Student: How does the starting antibody Fv sit on its target, a bacterial glutathione S-transferase-like protein?

Target: MSKQRLYHLCARDAWRAAASQGRYEGSALDRSDGFIHCSTLEQVEATANRFFAGRTDLVLLTINPARIDGDLRWEAAASRDGELFPHVYGVLPLEAVLSAETWQPDRDGLFRLSVTDDTPL

Starting design: VH: EVKLEESGGGLVQPGGSMKLSCVASGFTSNDYLTNWVRQSPEKGLEWVAEIIITLNSYVTYYAESVKGRFTISSDKSKRSVYLQMNNLRAEDTGIYFCSLFVLGGVYWGQGTLVTVSS VL: QAVVTQESALTTSPGETVTLTCRSSTGAVTDDNYPNWVQEKPDHLFTGLIGGTDYRNPGVPARFSGSLIGDKAALTITGAQTDDEAIYFCALFYGDGLVFGGGTKLTVL

Predicted starting complex, target first:
Amino acid sequence: MSKQRLYHLCARDAWRAAASQGRYEGSALDRSDGFIHCSTLEQVEATANRFFAGRTDLVLLTINPARIDGDLRWEAAASRDGELFPHVYGVLPLEAVLSAETWQPDRDGLFRLSVTDDTPL
Amino acid sequence: EVKLEESGGGLVQPGGSMKLSCVASGFTSNDYLTNWVRQSPEKGLEWVAEIIITLNSYVTYYAESVKGRFTISSDKSKRSVYLQMNNLRAEDTGIYFCSLFVLGGVYWGQGTLVTVSS
Amino acid sequence: QAVVTQESALTTSPGETVTLTCRSSTGAVTDDNYPNWVQEKPDHLFTGLIGGTDYRNPGVPARFSGSLIGDKAALTITGAQTDDEAIYFCALFYGDGLVFGGGTKLTVL
């Protein structure tokens, strides 16, 4: 079913490893928590700035949720005032990744989205 | 069986240009990464450039010593990766290898010699 | 810039177990560095052995294994053979590139 795009933030090293292996199992934090932390378009900028400020090795993955063959759940995060976030349980197949782009912070160390495609899939 | 074949090396004068090719076969994954690595007696093995290839995208990185002079690119339909080298210097002399990472494994070609000399 | 350090030379005998190590100047080596091992024989013949810490390439003999030991990556040859005499390189990924060690010359006597 056509849905909104999901977004995931990972280190360049994690994306390199995923391409080398042909699958993405998440960051160390994702693996420890048991799911891959994702965001909606409306959530991703705040997530980048809260957890990744100043990072110069960040890669933004744009994900088609229809191609996730694992379990996608919308779960509350206590640290985010109970807001629901998309969590992918299991491995993220790389064919679900619509794009992978280096995302650099500005001079203040902050991430800002400049152009996005929110057209339904 | 995964196989890599480099080509395009030779003798070139300083300031010249050269394009290297790496053709890969023996795998079906759409996700892999290729590095160009060069070997010289003075510096041993030295990483040059990287292209991370997935079904819908690619990401490239360069060593500082070649940034602005070298460009890595690909033709996914031919399983080929290229290294365009411009404004060549004597210190770029070496044997250039492509190194492929795919499905967990790491593979190397036989290398192609690049000599930059007046 | 990060420096990757390996033993310059090691000597072993046929049938013995030998371990080559790979150290990072930036701290402990982890899976995130995707430690990988390649064997060089004359003349500049490189054969990939281990990808991503412990993944043995298809066709590589089972006597070769990769691991993390303490704060280093390691290549262990269990039951070394005379044709294992070669130079062994490790390489570590860092955020903006791949860094090779200087190589370990393994002699099997």

Tutor: All structures and outcomes here are computed, and real binding may differ. Numbering is sequential along each chain; HC and LC mark the binder's heavy and light chains, and unmarked residues are the target's.

The binder cradles the helix carrying Arg12, Trp15, Arg16 and Ser20. HC Glu50 forms a salt bridge with Arg16, both CDR3 loops make backbone hydrogen bonds to the helix, and CDR-H2 reaches the strand at Leu98. This design is the first parent, meaning the best so far.

Student: HC Leu33 rests on Arg16 and Ser20, Glu50 pairs with Arg16, and Val102 grazes Ser20. How does swapping HC leucine 33 to asparagine, glutamate 50 to tryptophan and valine 102 to histidine alter recognition?

Tutor: Predicted recognition worsens greatly, with no reliable pose. Losing the charge partner of Arg16 may contribute.

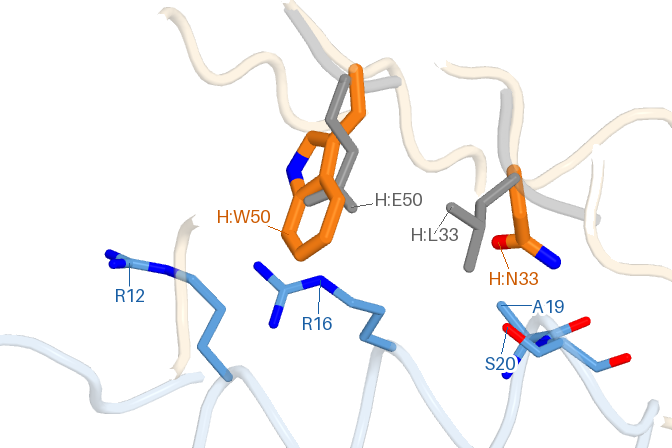
HC leucine 33 to asparagine and glutamate 50 to tryptophan, overlaid on the parent's pose near Arg16 and Ser20, with old side chains gray, new ones orange and target residues blue. In every panel, a dashed line is a polar contact in that particular model; the discussion ignores those that don't recur across predictions.

Student: HC Asp31 touches Ala19 and Leu94, HC Asn56 touches Leu98 and bonds to Val97's backbone, and LC Gly95's backbone bonds to Arg12 and Asp13. Is a variant with HC aspartate 31 to serine, HC asparagine 56 to tryptophan and LC glycine 95 to aspartate better?

Tutor: Yes, predicted better, so it becomes the parent. HC Ser31 hydrogen-bonds to Ala19's backbone. HC Trp56 lies against Arg67 and Leu98 and bonds to Glu95's backbone. These additions plausibly outweigh placing LC Asp95 near the like-charged Asp57.

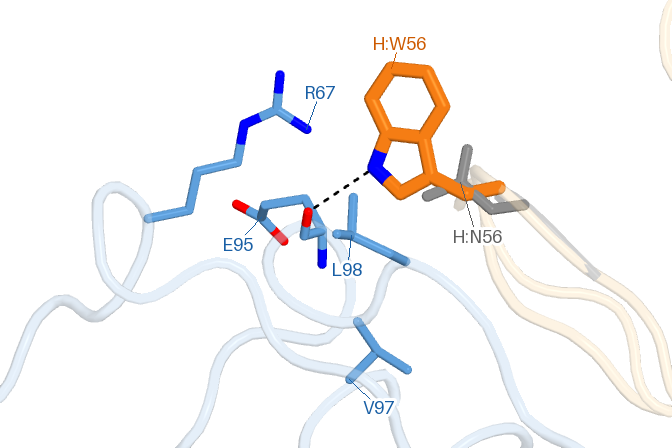
HC asparagine 56 to tryptophan beside Arg67, Glu95 and Leu98.

Student: HC Ser31 bonds to Ala19, Ile53 brushes it, and Phe101 covers Ser20. Do HC serine 31 to tryptophan, isoleucine 53 to histidine and phenylalanine 101 to serine leave affinity intact?

Tutor: No, predicted affinity drops sharply, and the placement becomes uncertain. Removing both a hydroxyl and an aromatic cover may loosen the hold on the helix.

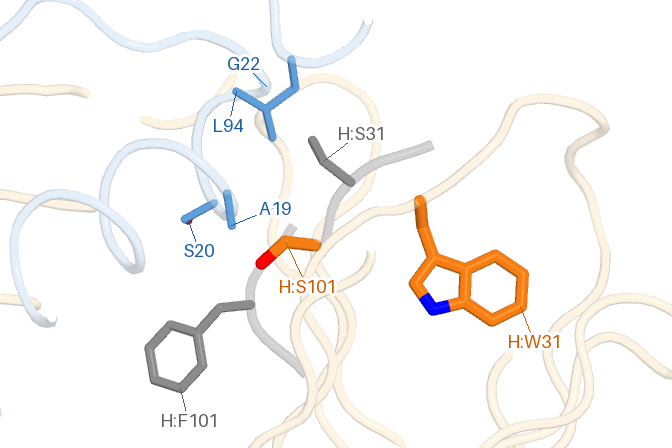
HC phenylalanine 101 to serine and serine 31 to tryptophan near Ala19 and Ser20.

Student: HC Val59 touches Ala100, HC Gly104 bonds backbone to backbone with Ser20, and LC Asp96 skims Arg12. Do HC valine 59 to threonine, HC glycine 104 to proline and LC aspartate 96 to glutamate make a poorer binder?

Tutor: Yes, a far poorer predicted binder, without a dependable pose. Proline is a suspect, since it lacks a backbone NH and restricts the loop.

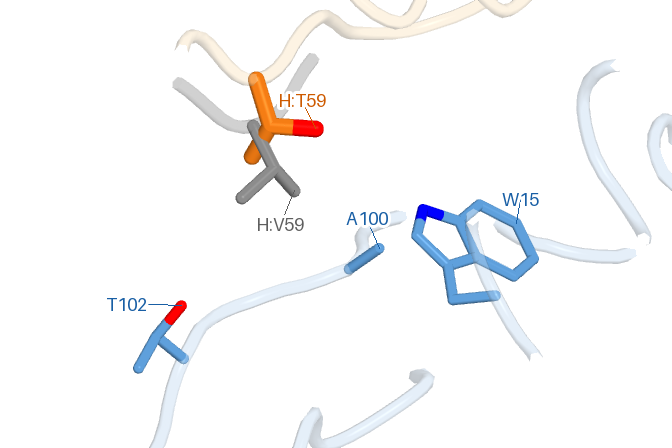
HC valine 59 to threonine near Ala100 and Thr102.

Student: HC Ser31 holds Ala19, Trp56 contacts Arg67, Glu95 and Leu98, and Val102 grazes Ser20. Is binding impaired by HC serine 31 to isoleucine, tryptophan 56 to valine and valine 102 to serine?

Tutor: Yes, predicted binding is severely impaired, and no clear pose emerges. Valine probably cannot span the surface the indole ring covers.

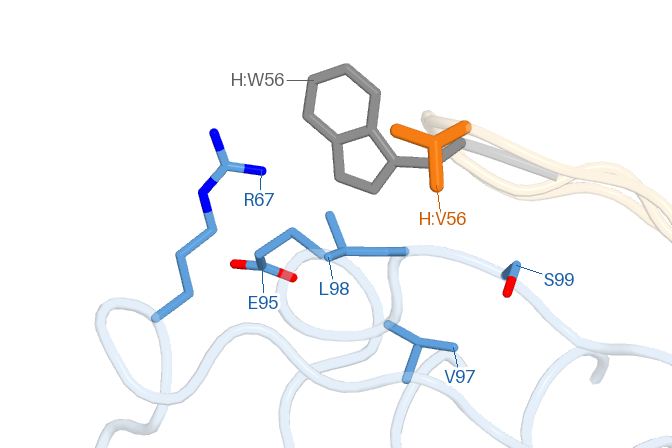
HC tryptophan 56 to valine, overlaid on the parent's pose near Arg67 and Leu98.

Student: HC Glu50 now pairs with Arg12 and Arg16, HC Ile52 touches Trp15 and Arg16, and LC Tyr34 touches Ala17 and Ser20. How do HC glutamate 50 to threonine, HC isoleucine 52 to tyrosine and LC tyrosine 34 to histidine affect recognition?

Tutor: Modelled recognition is much worse, with no trustworthy placement. Threonine cannot replace the salt bridges, and tyrosine may crowd Trp15.

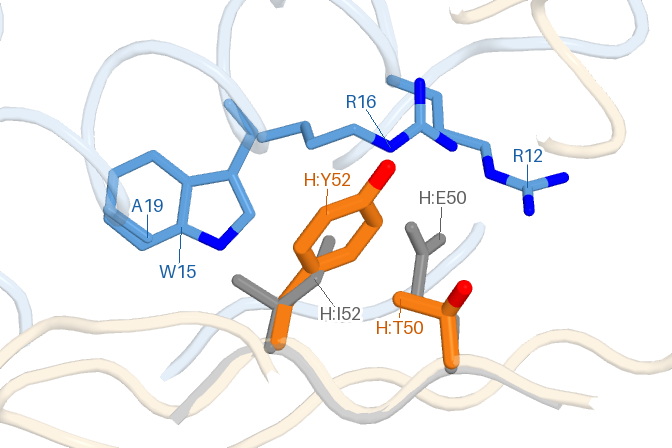
HC isoleucine 52 to tyrosine and glutamate 50 to threonine, overlaid on the parent's pose near Arg12, Trp15 and Arg16.

Student: HC Ile53 brushes Ala19, Thr54 meets Trp15, and Gly104 bonds to Ser20. Is the variant with HC isoleucine 53 to phenylalanine, threonine 54 to tryptophan and glycine 104 to asparagine better?

Tutor: No, predicted worse. HC Trp54 spreads from Trp15 to Leu94, Val97, Ser99 and Ala100, and HC Asn104 reaches Gln21. However, HC Trp56 loses Arg67 and Glu95, so the neighboring tryptophans may compete for room.

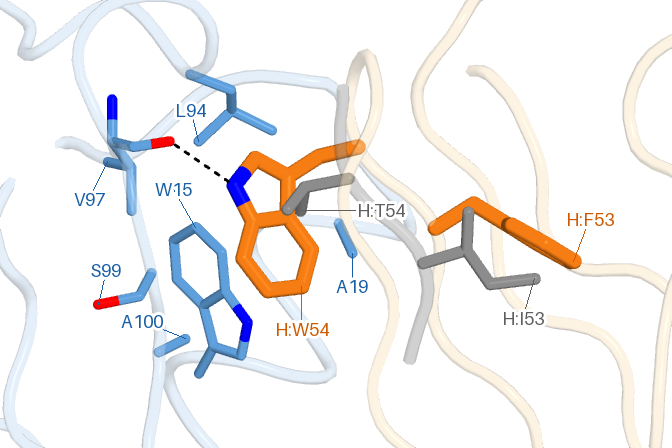
HC threonine 54 to tryptophan and isoleucine 53 to phenylalanine near Trp15, Ala19 and Val97.

Student: HC Ser31 bonds to Ala19, Tyr32 skims it, and Ile52 leans on Trp15 and Arg16. Does affinity survive HC serine 31 to aspartate, tyrosine 32 to phenylalanine and isoleucine 52 to valine?

Tutor: No, expected affinity falls steeply, and the pose is unresolved. Aspartate cannot donate serine's hydrogen bond, and the shorter valine may leave a gap.

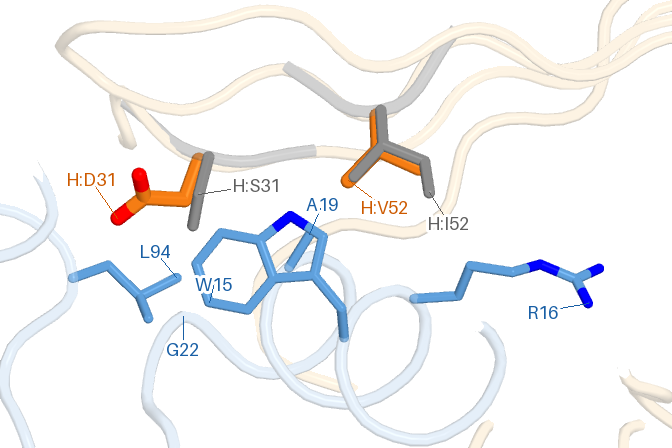
HC serine 31 to aspartate and isoleucine 52 to valine near Trp15, Arg16 and Ala19.

Student: Besides HC Ser31 on Ala19, HC Leu103 bonds to Ser20's backbone, and LC Asp95 bonds to Arg12 beside Asp57. Do HC serine 31 to asparagine, HC leucine 103 to asparagine and LC aspartate 95 to glycine give a poorer binder?

Tutor: No, a roughly equivalent one in the prediction, so the parent stays. The bonds to Ser20 and Arg12 persist, as they use the binder's backbone. HC Asn31 touches Ala19 and Leu94 without serine's hydrogen bond, perhaps offsetting the relief of repulsion at Asp57.

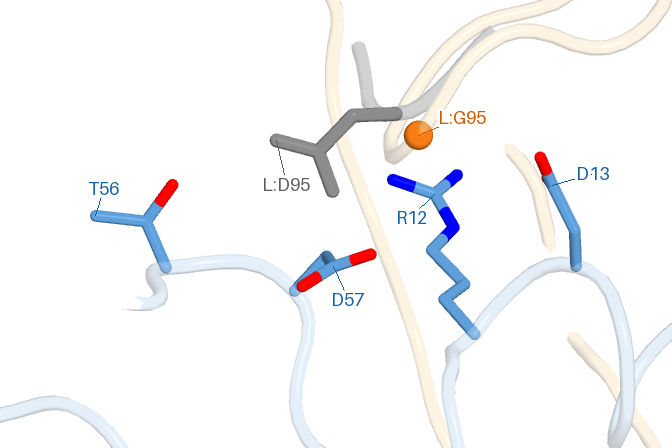
LC aspartate 95 to glycine near Arg12 and Asp57.

Student: HC Leu55 rests on Glu95, LC Asp95 sits by Arg12 and Asp57, and LC Gly97 grazes Arg12. Is binding impaired by HC leucine 55 to arginine, LC aspartate 95 to histidine and LC glycine 97 to glutamine?

Tutor: Yes, it is predicted to weaken. LC His95 bonds to Asp13 and Arg16, but LC Gln97 finds no lasting partner and HC Arg55 hardly reaches Glu95. HC Ile52 also leaves Trp15, so lost packing may outweigh the new bonds.

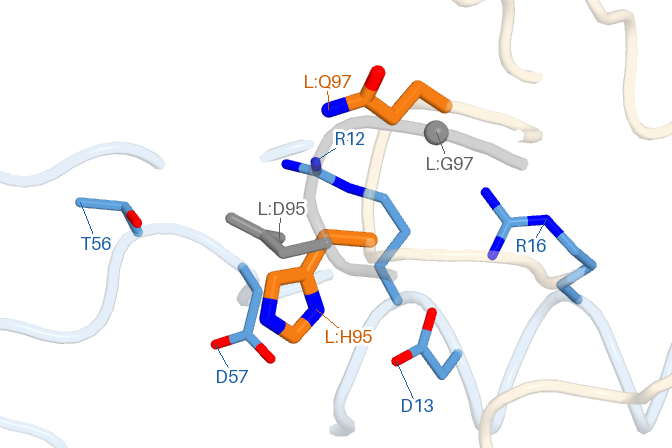
LC aspartate 95 to histidine and glycine 97 to glutamine near Arg12, Asp13 and Asp57.

Student: With HC Leu55 against Glu95 and Val59 against Ala100, what do HC leucine 55 to glycine and valine 59 to glutamine do to recognition?

Tutor: Predicted recognition worsens. HC Gln59 adds a hydrogen bond to Thr102, but HC Gly55 only skims Val97, while HC Ile52 loses Trp15 and HC Trp56 loses Arg67. The leucine may help seat this loop.

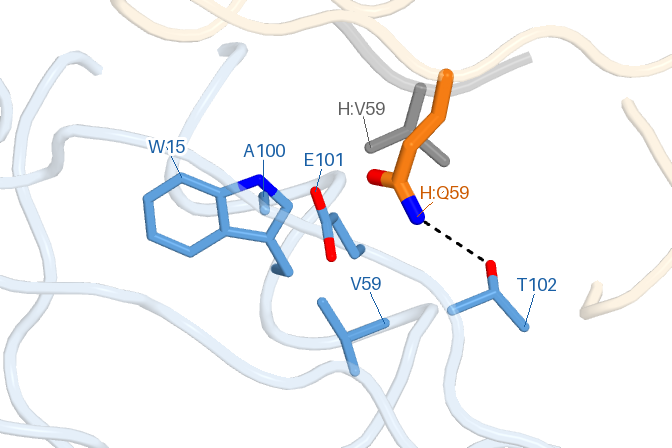
HC valine 59 to glutamine near Ala100 and Thr102.

Student: HC Gly104 bonds to Ser20, LC Asp95 neighbors Arg12 and Asp57, and LC Gly97 brushes Arg12. Do HC glycine 104 to asparagine, LC aspartate 95 to serine and LC glycine 97 to aspartate make a better binder?

Tutor: Yes, predicted better, and this is the new parent. HC Asn104 keeps Ser20 and adds Gln21. LC Ser95 keeps Arg12 without repelling Asp57, while LC Asp97 only grazes Arg12. Earlier variants add that asparagine or remove that repulsion without improving, so the combination may matter.

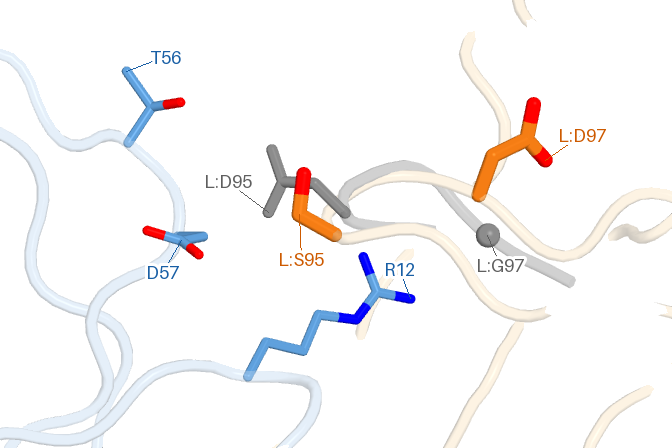
LC aspartate 95 to serine and glycine 97 to aspartate near Arg12 and Asp57.

Student: HC Leu103 bonds to Ser20's backbone, and LC Tyr94 skims Arg16. Do HC leucine 103 to asparagine and LC tyrosine 94 to histidine leave affinity intact?

Tutor: Predicted affinity actually increases, making this the parent. HC Asn103 keeps the backbone bond, and LC His94 lightly touches Asp13 and Arg16, which explains little. The gain may be indirect: LC Asp32 forms a salt bridge with Arg31, and HC Tyr61 bonds to Thr102.

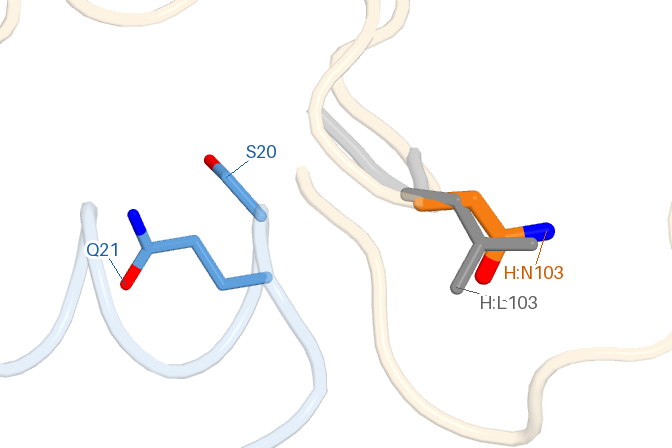
HC leucine 103 to asparagine beside Ser20 and Gln21.

Student: HC Ile52 touches Trp15 and Arg16, Trp56 contacts Arg67, Glu95 and Leu98, and Phe101 covers Ser20. Is the variant with HC isoleucine 52 to valine, tryptophan 56 to arginine and phenylalanine 101 to threonine poorer?

Tutor: Yes, far poorer by prediction, and the pose shifts. HC Val52 moves to Ala19, HC Thr101 scarcely meets the target, and HC Arg56 bonds to Leu98's backbone but lies near the like-charged Arg5. Reduced nonpolar packing probably lets the binder slide.

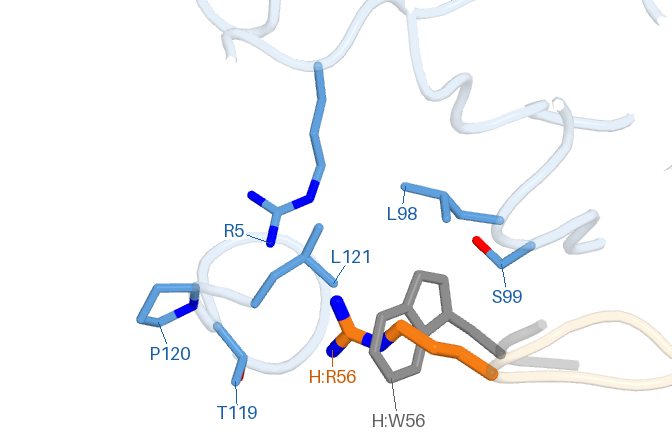
HC tryptophan 56 to arginine near Arg5 and Leu98, with the parent overlaid on the new pose.

Student: Which design is best overall?

Tutor: The current parent, predicted to bind far better than the start, with a confidently modelled interface. It carries forward HC Ser31, Trp56, Asn103 and Asn104, and LC His94, Ser95 and Asp97.

Final design: VH: EVKLEESGGGLVQPGGSMKLSCVASGFTSNSYLTNWVRQSPEKGLEWVAEIIITLWSYVTYYAESVKGRFTISSDKSKRSVYLQMNNLRAEDTGIYFCSLFVNNGVYWGQGTLVTVSS VL: QAVVTQESALTTSPGETVTLTCRSSTGAVTDDNYPNWVQEKPDHLFTGLIGGTDYRNPGVPARFSGSLIGDKAALTITGAQTDDEAIYFCALFHSDDLVFGGGTKLTVL

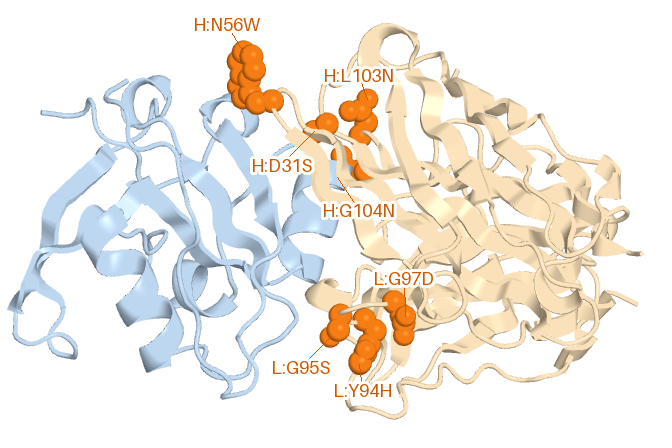
The final complex, with the target pale blue, the binder pale orange and side chains that differ from the start as orange spheres.

Student: What does this target want from a binder?

Tutor: The swaps come in groups, so individual roles are inferences. Along the helix, the predictions favor an acid at HC 50 for Arg12 and Arg16, isoleucine at HC 52 against Trp15, a small hydrogen-bond donor at HC 31 for Ala19, and aromatics at HC 101 and LC 34 around Ser20. Beside it, they favor leucine at HC 55 against Glu95 and tryptophan at HC 56 against Arg67 and Leu98. HC 103, HC 104 and LC 95 bond through their backbones and accommodate small, neutral polar side chains.

The predictions discourage removing that acid, shrinking the nonpolar contacts, adding bulk at HC 54 or placing proline at HC 104.